The target is an acetyl transferase from Rhodopirellula bahusiensis.

Target sequence: MLIDRPIWKLNSLVRFFLLRIQYRNRISANGLSLLSWTASFRVSRSGNVCLGSKVIIQPFAEIQCDGKIRIGNRCDINRYSRLVAMQEISIGDNVAIAQFVSILDHDHQFSLDDNGILSVSRKYECGPIRIGNNVWIGDKVTITKDVNIGDNVIIGANSVVTRDIPSNCVAAGVPCKPVFHAKTATQA

Starting binder sequence: MTEDEKELEKMAERLFAHSSFGRMYDEEPYQGPKMKIDLAFELDGKGSWHFKLETDEDGKPKVTFKFENMSVEEQKEIFKKYAKILGVDPKEL

Structure prediction before any mutation:
Amino acid sequence: MLIDRPIWKLNSLVRFFLLRIQYRNRISANGLSLLSWTASFRVSRSGNVCLGSKVIIQPFAEIQCDGKIRIGNRCDINRYSRLVAMQEISIGDNVAIAQFVSILDHDHQFSLDDNGILSVSRKYECGPIRIGNNVWIGDKVTITKDVNIGDNVIIGANSVVTRDIPSNCVAAGVPCKPVFHAKTATQA
Amino acid sequence: MTEDEKELEKMAERLFAHSSFGRMYDEEPYQGPKMKIDLAFELDGKGSWHFKLETDEDGKPKVTFKFENMSVEEQKEIFKKYAKILGVDPKEL
């Protein structure tokens, strides 16, 4: 009952009010969402974060946005998970993101010099991430740039998603690949 | 309900409870997403199974499996594979 207590709802309203003072129109929500006091938000001047209704952002989750982050309705971003968008992260409705998940729409470029010494560029490669509806992302999953995850998908724990995942499947592994393909899925 | 059906239902319940999604329920009440994942799968030319993950009106999630034309041993292998996929120790089943 802790989330349903008036104090938890009041804390979330206060948290969102303070975020609106700090970020103004660069953060918005379409209805009541439960925002942990210890959830971290950093929205740059070019950033825009749009939440749906009934979104839960758990303790120590991190939202960093230099581009666009959109989260649909009834999503849960669990403890210690990170959404870091330089370009775009779009998440649909009814998405459960478990603990320690990293969703990063960018990567540093790197090269080797003539002696084989690694050099990391200050430039980023970006690619949008899109996650559909009714998606369950297990603990410690990493989702990299330029990935589309469809609807009705389960991503197994400890997976690294570097390529598109079709709708209606259970996928896992490093790299993440469909393990089971559904013949037909019933959608609510 | 047969003894095998009861055991398989308990395995599905344990699979969920030990998964990352089920651990959110260690802190009541659960207020997570209203999930409706309902998928049917086939083995190469023979058996099939139906996987359903739903949340009820109170927001409580439930995982169910329904198997057709599969031996108990084949069904247990599917649970072991799901346990591995979901980060659950198969011994917890």

All structures here are models, and each edit's effect on binding is computed rather than measured.

## Round 1: Glu28Asn

Glu28Asn changes a binder loop residue that makes no lasting contact with the target. Predicted affinity increases sharply, and this design becomes the baseline.

Asn28 rests against the target's Ile56 and hydrogen-bonds to its Asp76. A neutral amide can donate a hydrogen bond to a carboxylate that glutamate would repel, which probably explains much of the gain. The interface also adjusts elsewhere: the binder's Ser20 now hydrogen-bonds to target Trp136, and the backbone of its Lys34 to target Asn94, while its Asp38 loses a backbone bond to target Thr186.

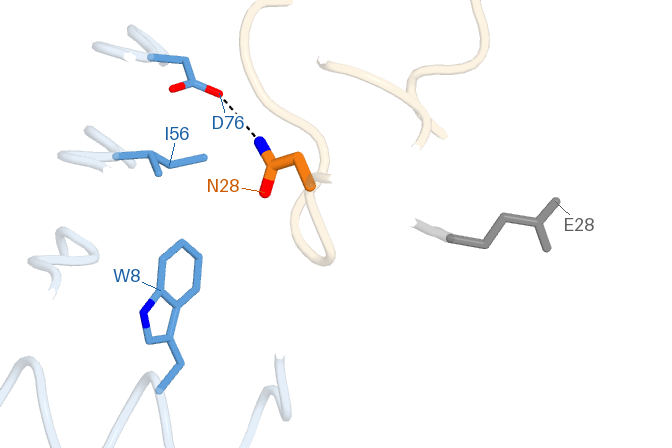
Glu28Asn beside target Trp8, Ile56 and Asp76, with the old binder laid onto the new pose, the old side chain gray, the new one orange and target residues blue. These views use one predicted model apiece and draw its polar contacts as dashes; the text follows the consensus of the predictions, so the two can differ.

## Round 2: Pro33Glu

The binder's Pro33 sits in a loop, nestled against the target's Cys75, Asp76, Asn94, Val95 and Ala96. With Pro33Glu, the design ranks far lower.

Glu33 leaves that patch for a salt bridge with target Lys54, and the neighboring binder Lys34 loses its backbone bond to Asn94. The new ion pair seems a poor trade for a compact ring that fills the site and stiffens the loop.

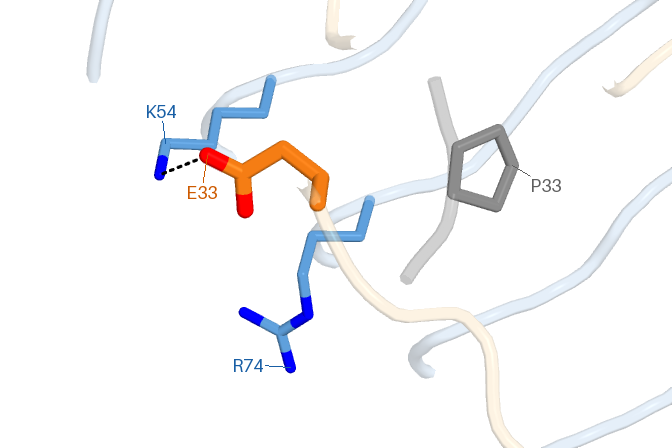
Pro33Glu with target Lys54 and Arg74, the old binder overlaid on the new pose.

## Round 3: Leu86Trp

Leu86Trp enlarges a side chain in the binder's third helix that leans on the target's Trp136. The variant underperforms in silico by a wide margin.

Trp86 still touches Trp136 and reaches target Ile154 as well, so the contacts alone do not explain the drop. The rigid indole may be too bulky for a space that leucine fills comfortably.

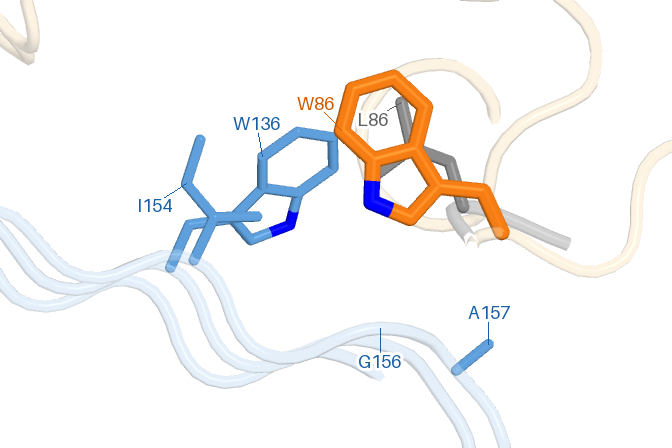
Leu86Trp among target Trp136, Ile154, Gly156 and Ala157.

## Round 4: Pro33Ala

Pro33Ala puts a small nonpolar residue in place of the binder proline that covers target Cys75, Asp76 and Asn94 through Ala96. It ranks worse than the baseline, though less drastically than glutamate.

Ala33 stays by Asn94, and its backbone hydrogen-bonds to target Arg74 and Asp76, but contact with Cys75, Val95 and Ala96 is gone. Both replacements give up that packing, suggesting that the ring's fit and rigidity matter more than added polar bonds.

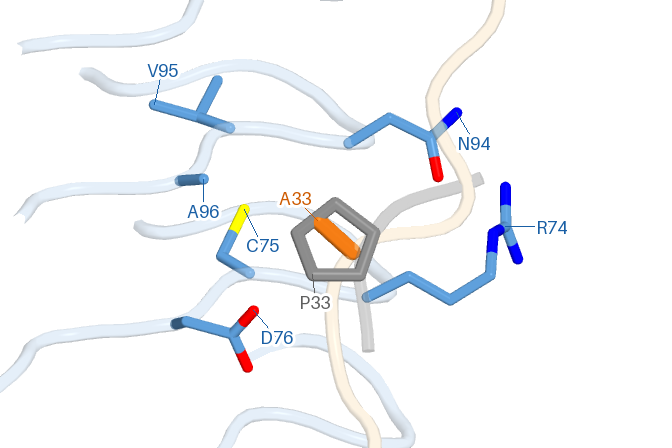
Pro33Ala with target Arg74, Cys75, Asp76, Asn94, Val95 and Ala96.

## Round 5: Arg23Asn

In the binder's second helix, Arg23 forms a salt bridge with the target's Asp139. The edit Arg23Asn is predicted to be very damaging.

Asn23 finds no lasting partner, presumably because it has neither arginine's reach nor its charge. Nearby, the hydrogen bond from binder Ser20 to target Trp136 and the salt bridge from binder Glu27 to target Arg79 also disappear.

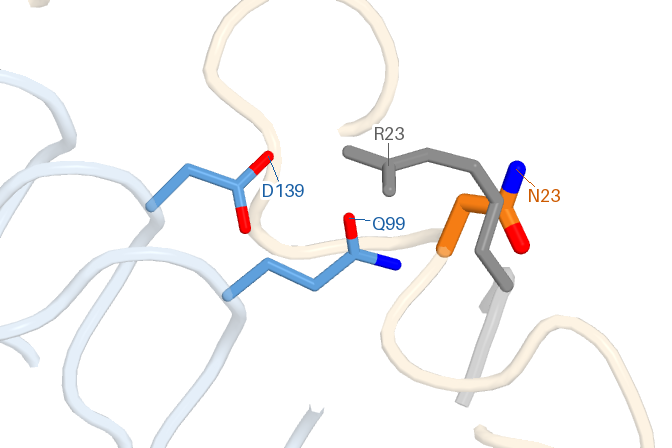
Arg23Asn near target Gln99 and Asp139.

## Round 6: Phe16Gly

Phe16Gly removes an aromatic side chain from the binder's first helix, one with no persistent hold on the target. Predicted affinity decreases steeply.

Gly16 does not engage the target either, and the interface shifts only a little, so the cause is probably within the binder. Phenylalanine may support the fold behind the binding surface, whereas glycine leaves a gap and tends to loosen a helix.

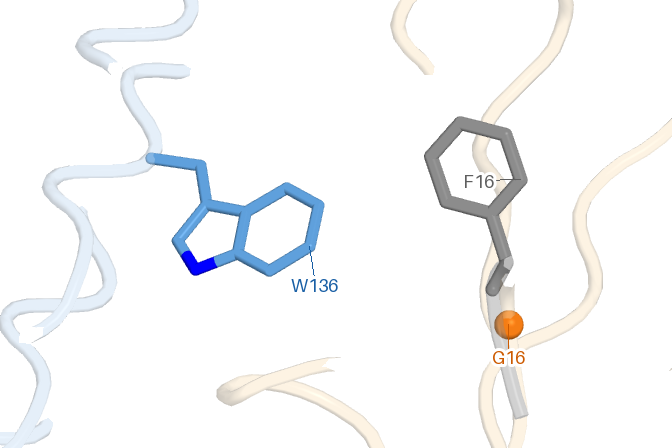
Phe16Gly with target Trp136.

## Round 7: Pro29Gln

Pro29, in a binder loop, only grazes the target's Arg5. Making the edit Pro29Gln gives a design that ranks lower.

Gln29 meets target Leu2, and the adjacent binder Tyr30 picks up contacts with target Ile3 and Asp76. However, the binder's Glu27 loses its salt bridge to Arg79, and its Lys34 the backbone bond to Asn94. This proline probably helps by holding the loop in a shape that positions its neighbors.

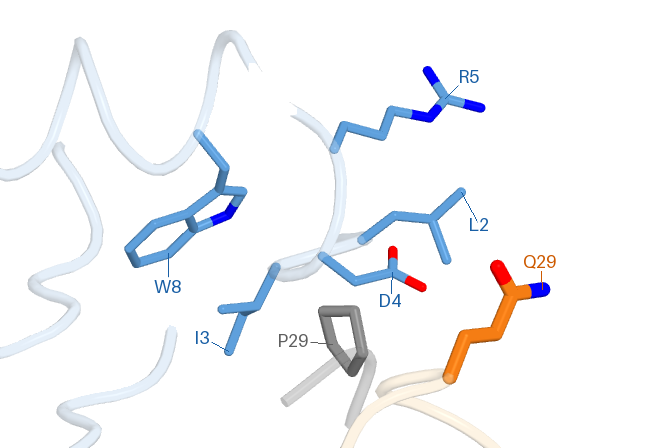
Pro29Gln beside target Leu2, Ile3, Asp4, Arg5 and Trp8.

## Round 8: Phe51Leu

Phe51Leu trims a residue on the binder's second strand that presses against the target's Ile154. The result ranks much worse.

Leu51 scarcely reaches Ile154, and the second helix is disturbed too, with binder Phe21 coming off target Ala96 and binder Met24 off target Asp76. Hydrophobicity alone is apparently insufficient here; the length and broad face of the ring seem necessary to span the gap.

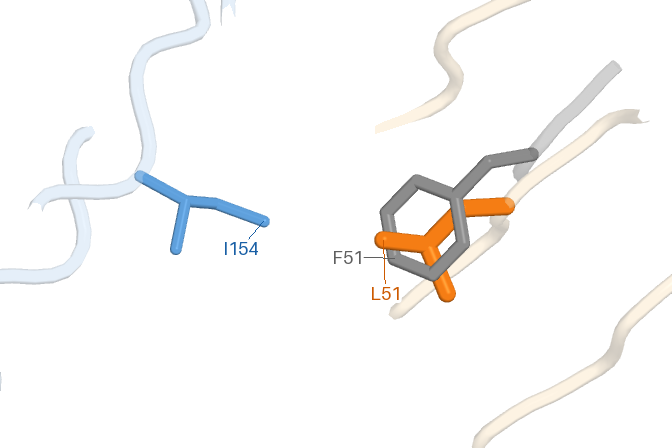
Phe51Leu opposite target Ile154.

## Round 9: Leu53Met

Further along that strand, the binder's Leu53 lies against the target's Trp136. Leu53Met swaps its branched side chain for a linear one, and the design falls far below the baseline in the ranking.

Met53 keeps the Trp136 contact, while binder Phe21 and Met35 lose target Ala96 and Val95, respectively. Those changes hardly account for so large a penalty. Possibly the more flexible methionine braces the hydrophobic cluster around Trp136 less well.

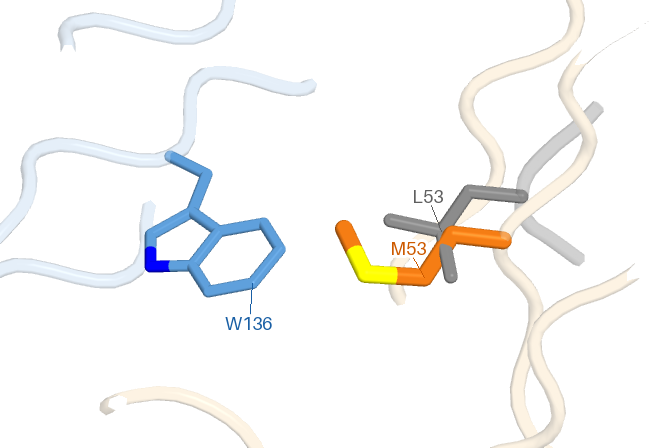
Leu53Met against target Trp136.

## Round 10: Arg23Phe

Arg23Phe places an aromatic ring where the binder's arginine pairs with target Asp139. This variant badly underperforms in silico.

The complex cannot be modelled with confidence, so there are no new contacts to interpret. Phenylalanine cannot form the salt bridge, and that loss is a plausible cause.

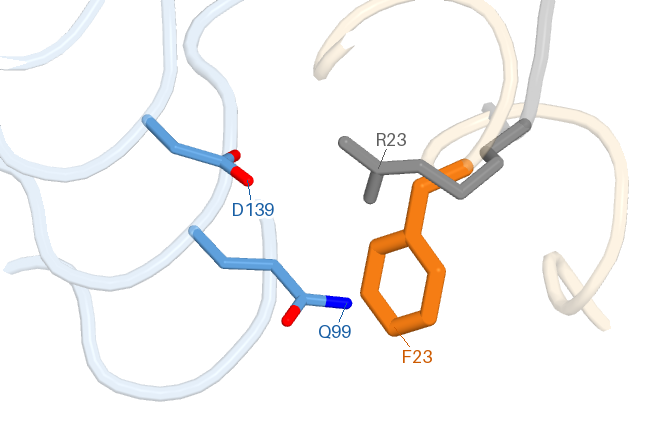
Arg23Phe with target Gln99 and Asp139.

## Round 11: Arg23Met

Arg23Met keeps a long, flexible side chain at the binder position that bridges to target Asp139, but makes it neutral. A large decrease in predicted affinity follows.

Met23 settles on nothing in the target, and the neighboring binder Met24 slips off target Ala96 and Ile97. Since length alone does not preserve the interaction, arginine's charged tip appears to be what counts.

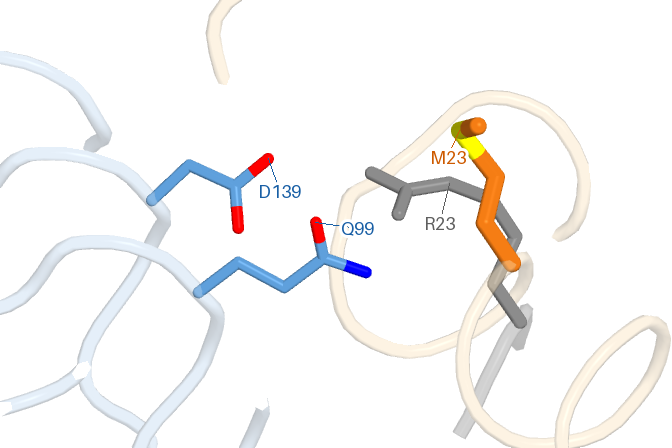
Arg23Met close to target Gln99 and Asp139.

## Round 12: Arg23Asp

Arg23Asp reverses the charge on the binder's side of the salt bridge with target Asp139. The design ranks far lower.

Asp23 has no stable target contact and would be expected to repel Asp139. Binder Ser20 switches its hydrogen bond from target Trp136 to Asp139, evidently without compensating. Polar, aromatic, aliphatic and acidic replacements all fare poorly, which points to the missing positive charge as their common problem.

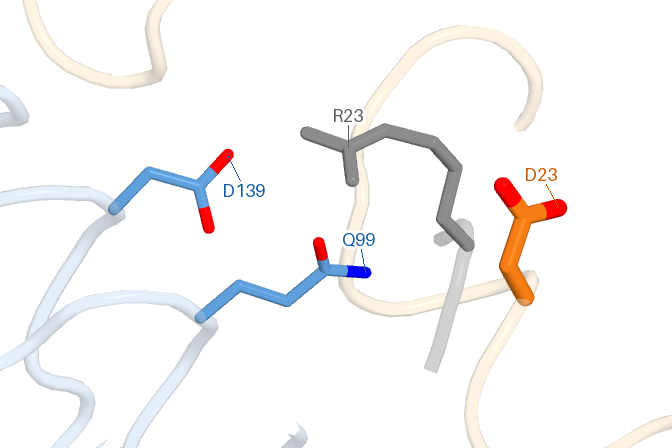
Arg23Asp with target Gln99 and Asp139.

## Round 13: Ser19Gly

Just before the binder's second helix, the loop residue Ser19 touches the target's Trp136. Ser19Gly is predicted to be highly damaging.

Gly19 loses that contact, and the effect spreads along the binder: Ser20 no longer hydrogen-bonds to Trp136, Phe21 leaves target Ala96, and Met24 leaves target Asp76. Serine often caps the start of a helix, so it may hold this segment in register where glycine lets it wander.

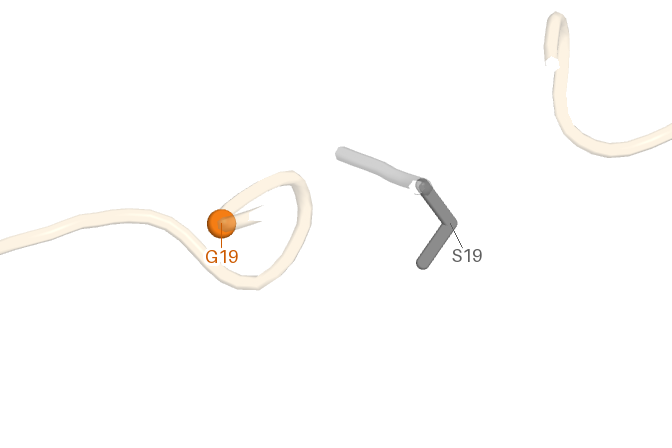
Ser19Gly with the old binder laid onto the new pose and no target residue near enough to be drawn.

## Round 14: Lys34Leu

The binder's loop residue Lys34 lies along target Arg74, and its backbone hydrogen-bonds to target Asn94. Lys34Leu is predicted to be tolerated, ranking about level with the baseline, and is not carried forward.

Leu34 retains the Arg74 contact but not the Asn94 bond. Elsewhere, small additions such as a salt bridge from binder Glu68 to target Lys183 may offset that loss. Lysine probably contributes through its aliphatic stem, which leucine can mimic.

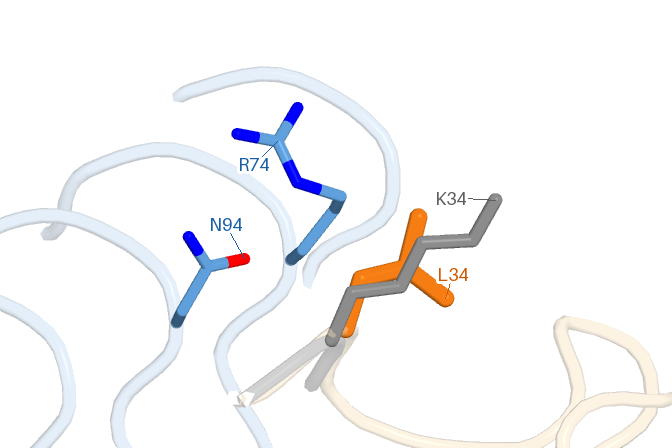
Lys34Leu alongside target Arg74 and Asn94.

## Round 15: Met24Arg

Met24Arg introduces a charge in the binder's second helix, where methionine spreads across the target's Asp76, Asn78, Ala96, Ile97 and Ala98. Predicted affinity decreases dramatically.

Arg24 holds none of those contacts, even with the acidic Asp76 available. Binder Ser20 and Leu86 also lose their interactions with target Trp136. The site seems to favor a pliable nonpolar chain, and burying a guanidinium group there would be costly.

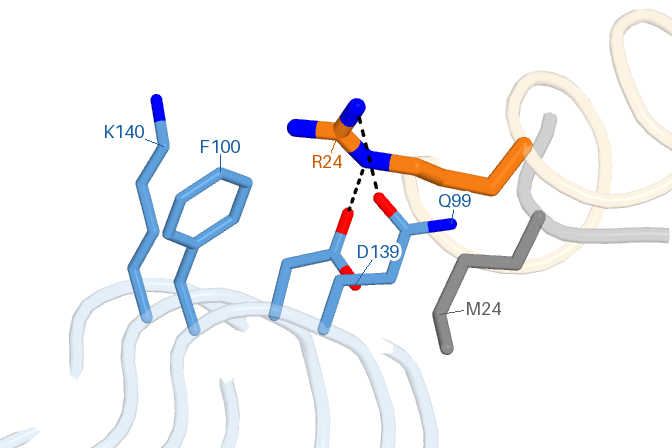
Met24Arg with target Gln99, Phe100, Asp139 and Lys140, the old binder superimposed on the new pose.

## Round 16: Glu68Trp

Glu68, on the binder's third strand, just brushes the target's Lys183. With Glu68Trp, the design ranks worse.

Trp68 finds no lasting purchase on the target, and little else changes. The edit probably gives up a loose attraction to the lysine while leaving a large hydrophobic ring without a partner.

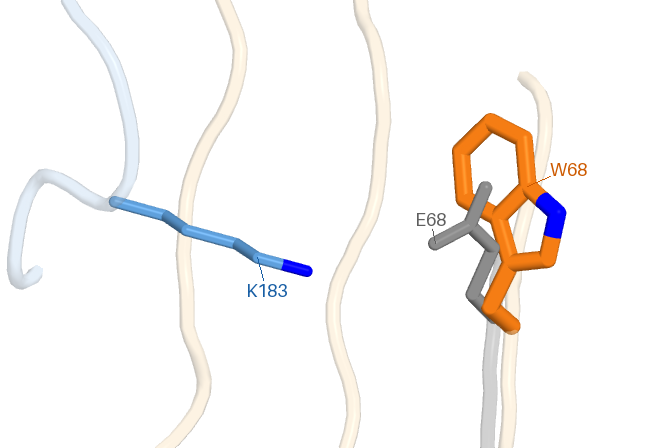
Glu68Trp near target Lys183.

## Round 17: Leu39Gln

On the binder's first strand, Leu39 rests against the target's Asn168 and Cys169. Leu39Gln outperforms the baseline in silico and takes its place, joining Glu28Asn.

Gln39 keeps both contacts and adds hydrogen bonds to the backbone of target Asn152 and Cys169. Binder Glu68 also forms a salt bridge with target Lys183. The likely advantage is that glutamine covers similar ground while its amide satisfies backbone groups that leucine could only lie against.

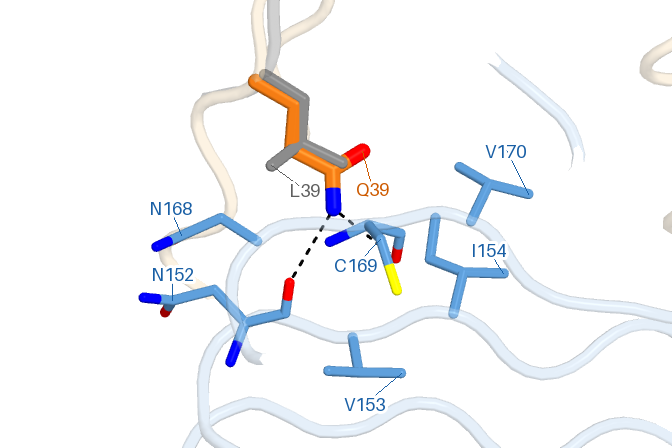
Leu39Gln among target Asn152, Val153, Ile154, Asn168, Cys169 and Val170.

## Round 18: Trp49Leu

Trp49Leu shrinks a residue on the binder's second strand that sits against the target's Phe180. It ranks far lower than the baseline.

Leu49 still touches Phe180, and binder Leu43 now does too, but more distant contacts lapse, including binder Glu27 with target Asn78 and binder Asn28 with target Trp8. The broad indole probably offers Phe180 a better surface and helps seat the whole binder.

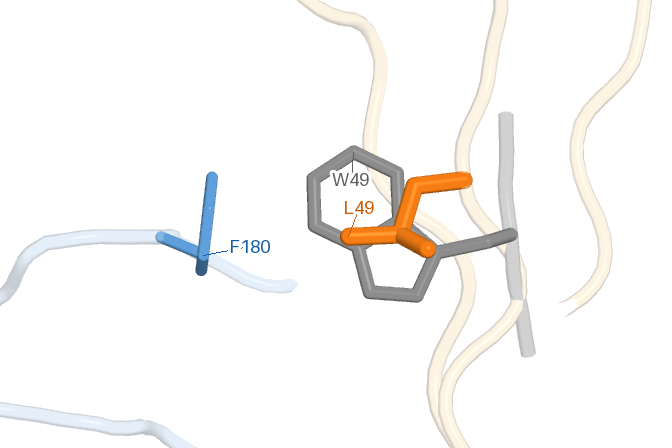
Trp49Leu against target Phe180.

## What the predictions favor

The best design is the one from round 17. It carries Glu28Asn and Leu39Gln and ranks far higher than the starting binder, with a confidently modelled interface.

Final binder sequence: MTEDEKELEKMAERLFAHSSFGRMYDENPYQGPKMKIDQAFELDGKGSWHFKLETDEDGKPKVTFKFENMSVEEQKEIFKKYAKILGVDPKEL

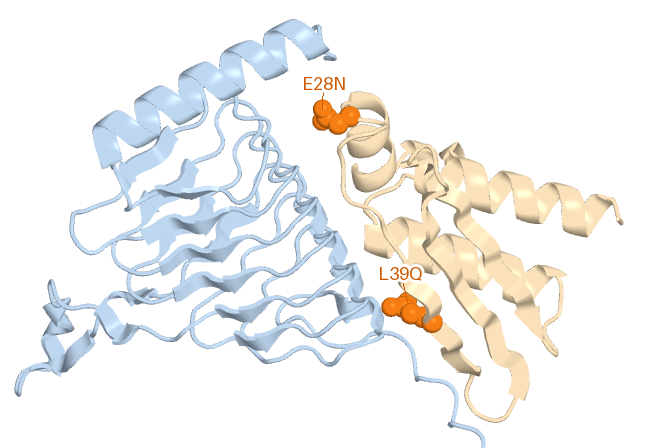
The whole final complex, with the target pale blue, the binder pale orange and the side chains that differ from the start as orange spheres.

The predictions favor closely fitted hydrophobic side chains along the target's Trp136, Ile154 and Phe180. On the binder, that means leucine at 53 and 86, phenylalanine at 51 and tryptophan at 49, with Met24 and Pro33 covering the patch around target Ala96. Binder Phe21, Met35, Phe41 and Ile85 also line this surface in the model, though they were not varied.

The favored polar groups have specific partners: binder Arg23 for target Asp139, Asn28 for target Asp76, and Gln39 for the target backbone at Asn152 and Cys169. Binder Phe16, Ser19 and Pro29 seem worth keeping for the shape they maintain, while position 34 accepts either lysine or leucine.

The models argue against removing the positive charge at binder position 23, placing an acid at 28 or 33 or arginine at 24, introducing glycine at 16 or 19, shrinking the aromatics at 49 and 51, and adding tryptophan at 68 or 86.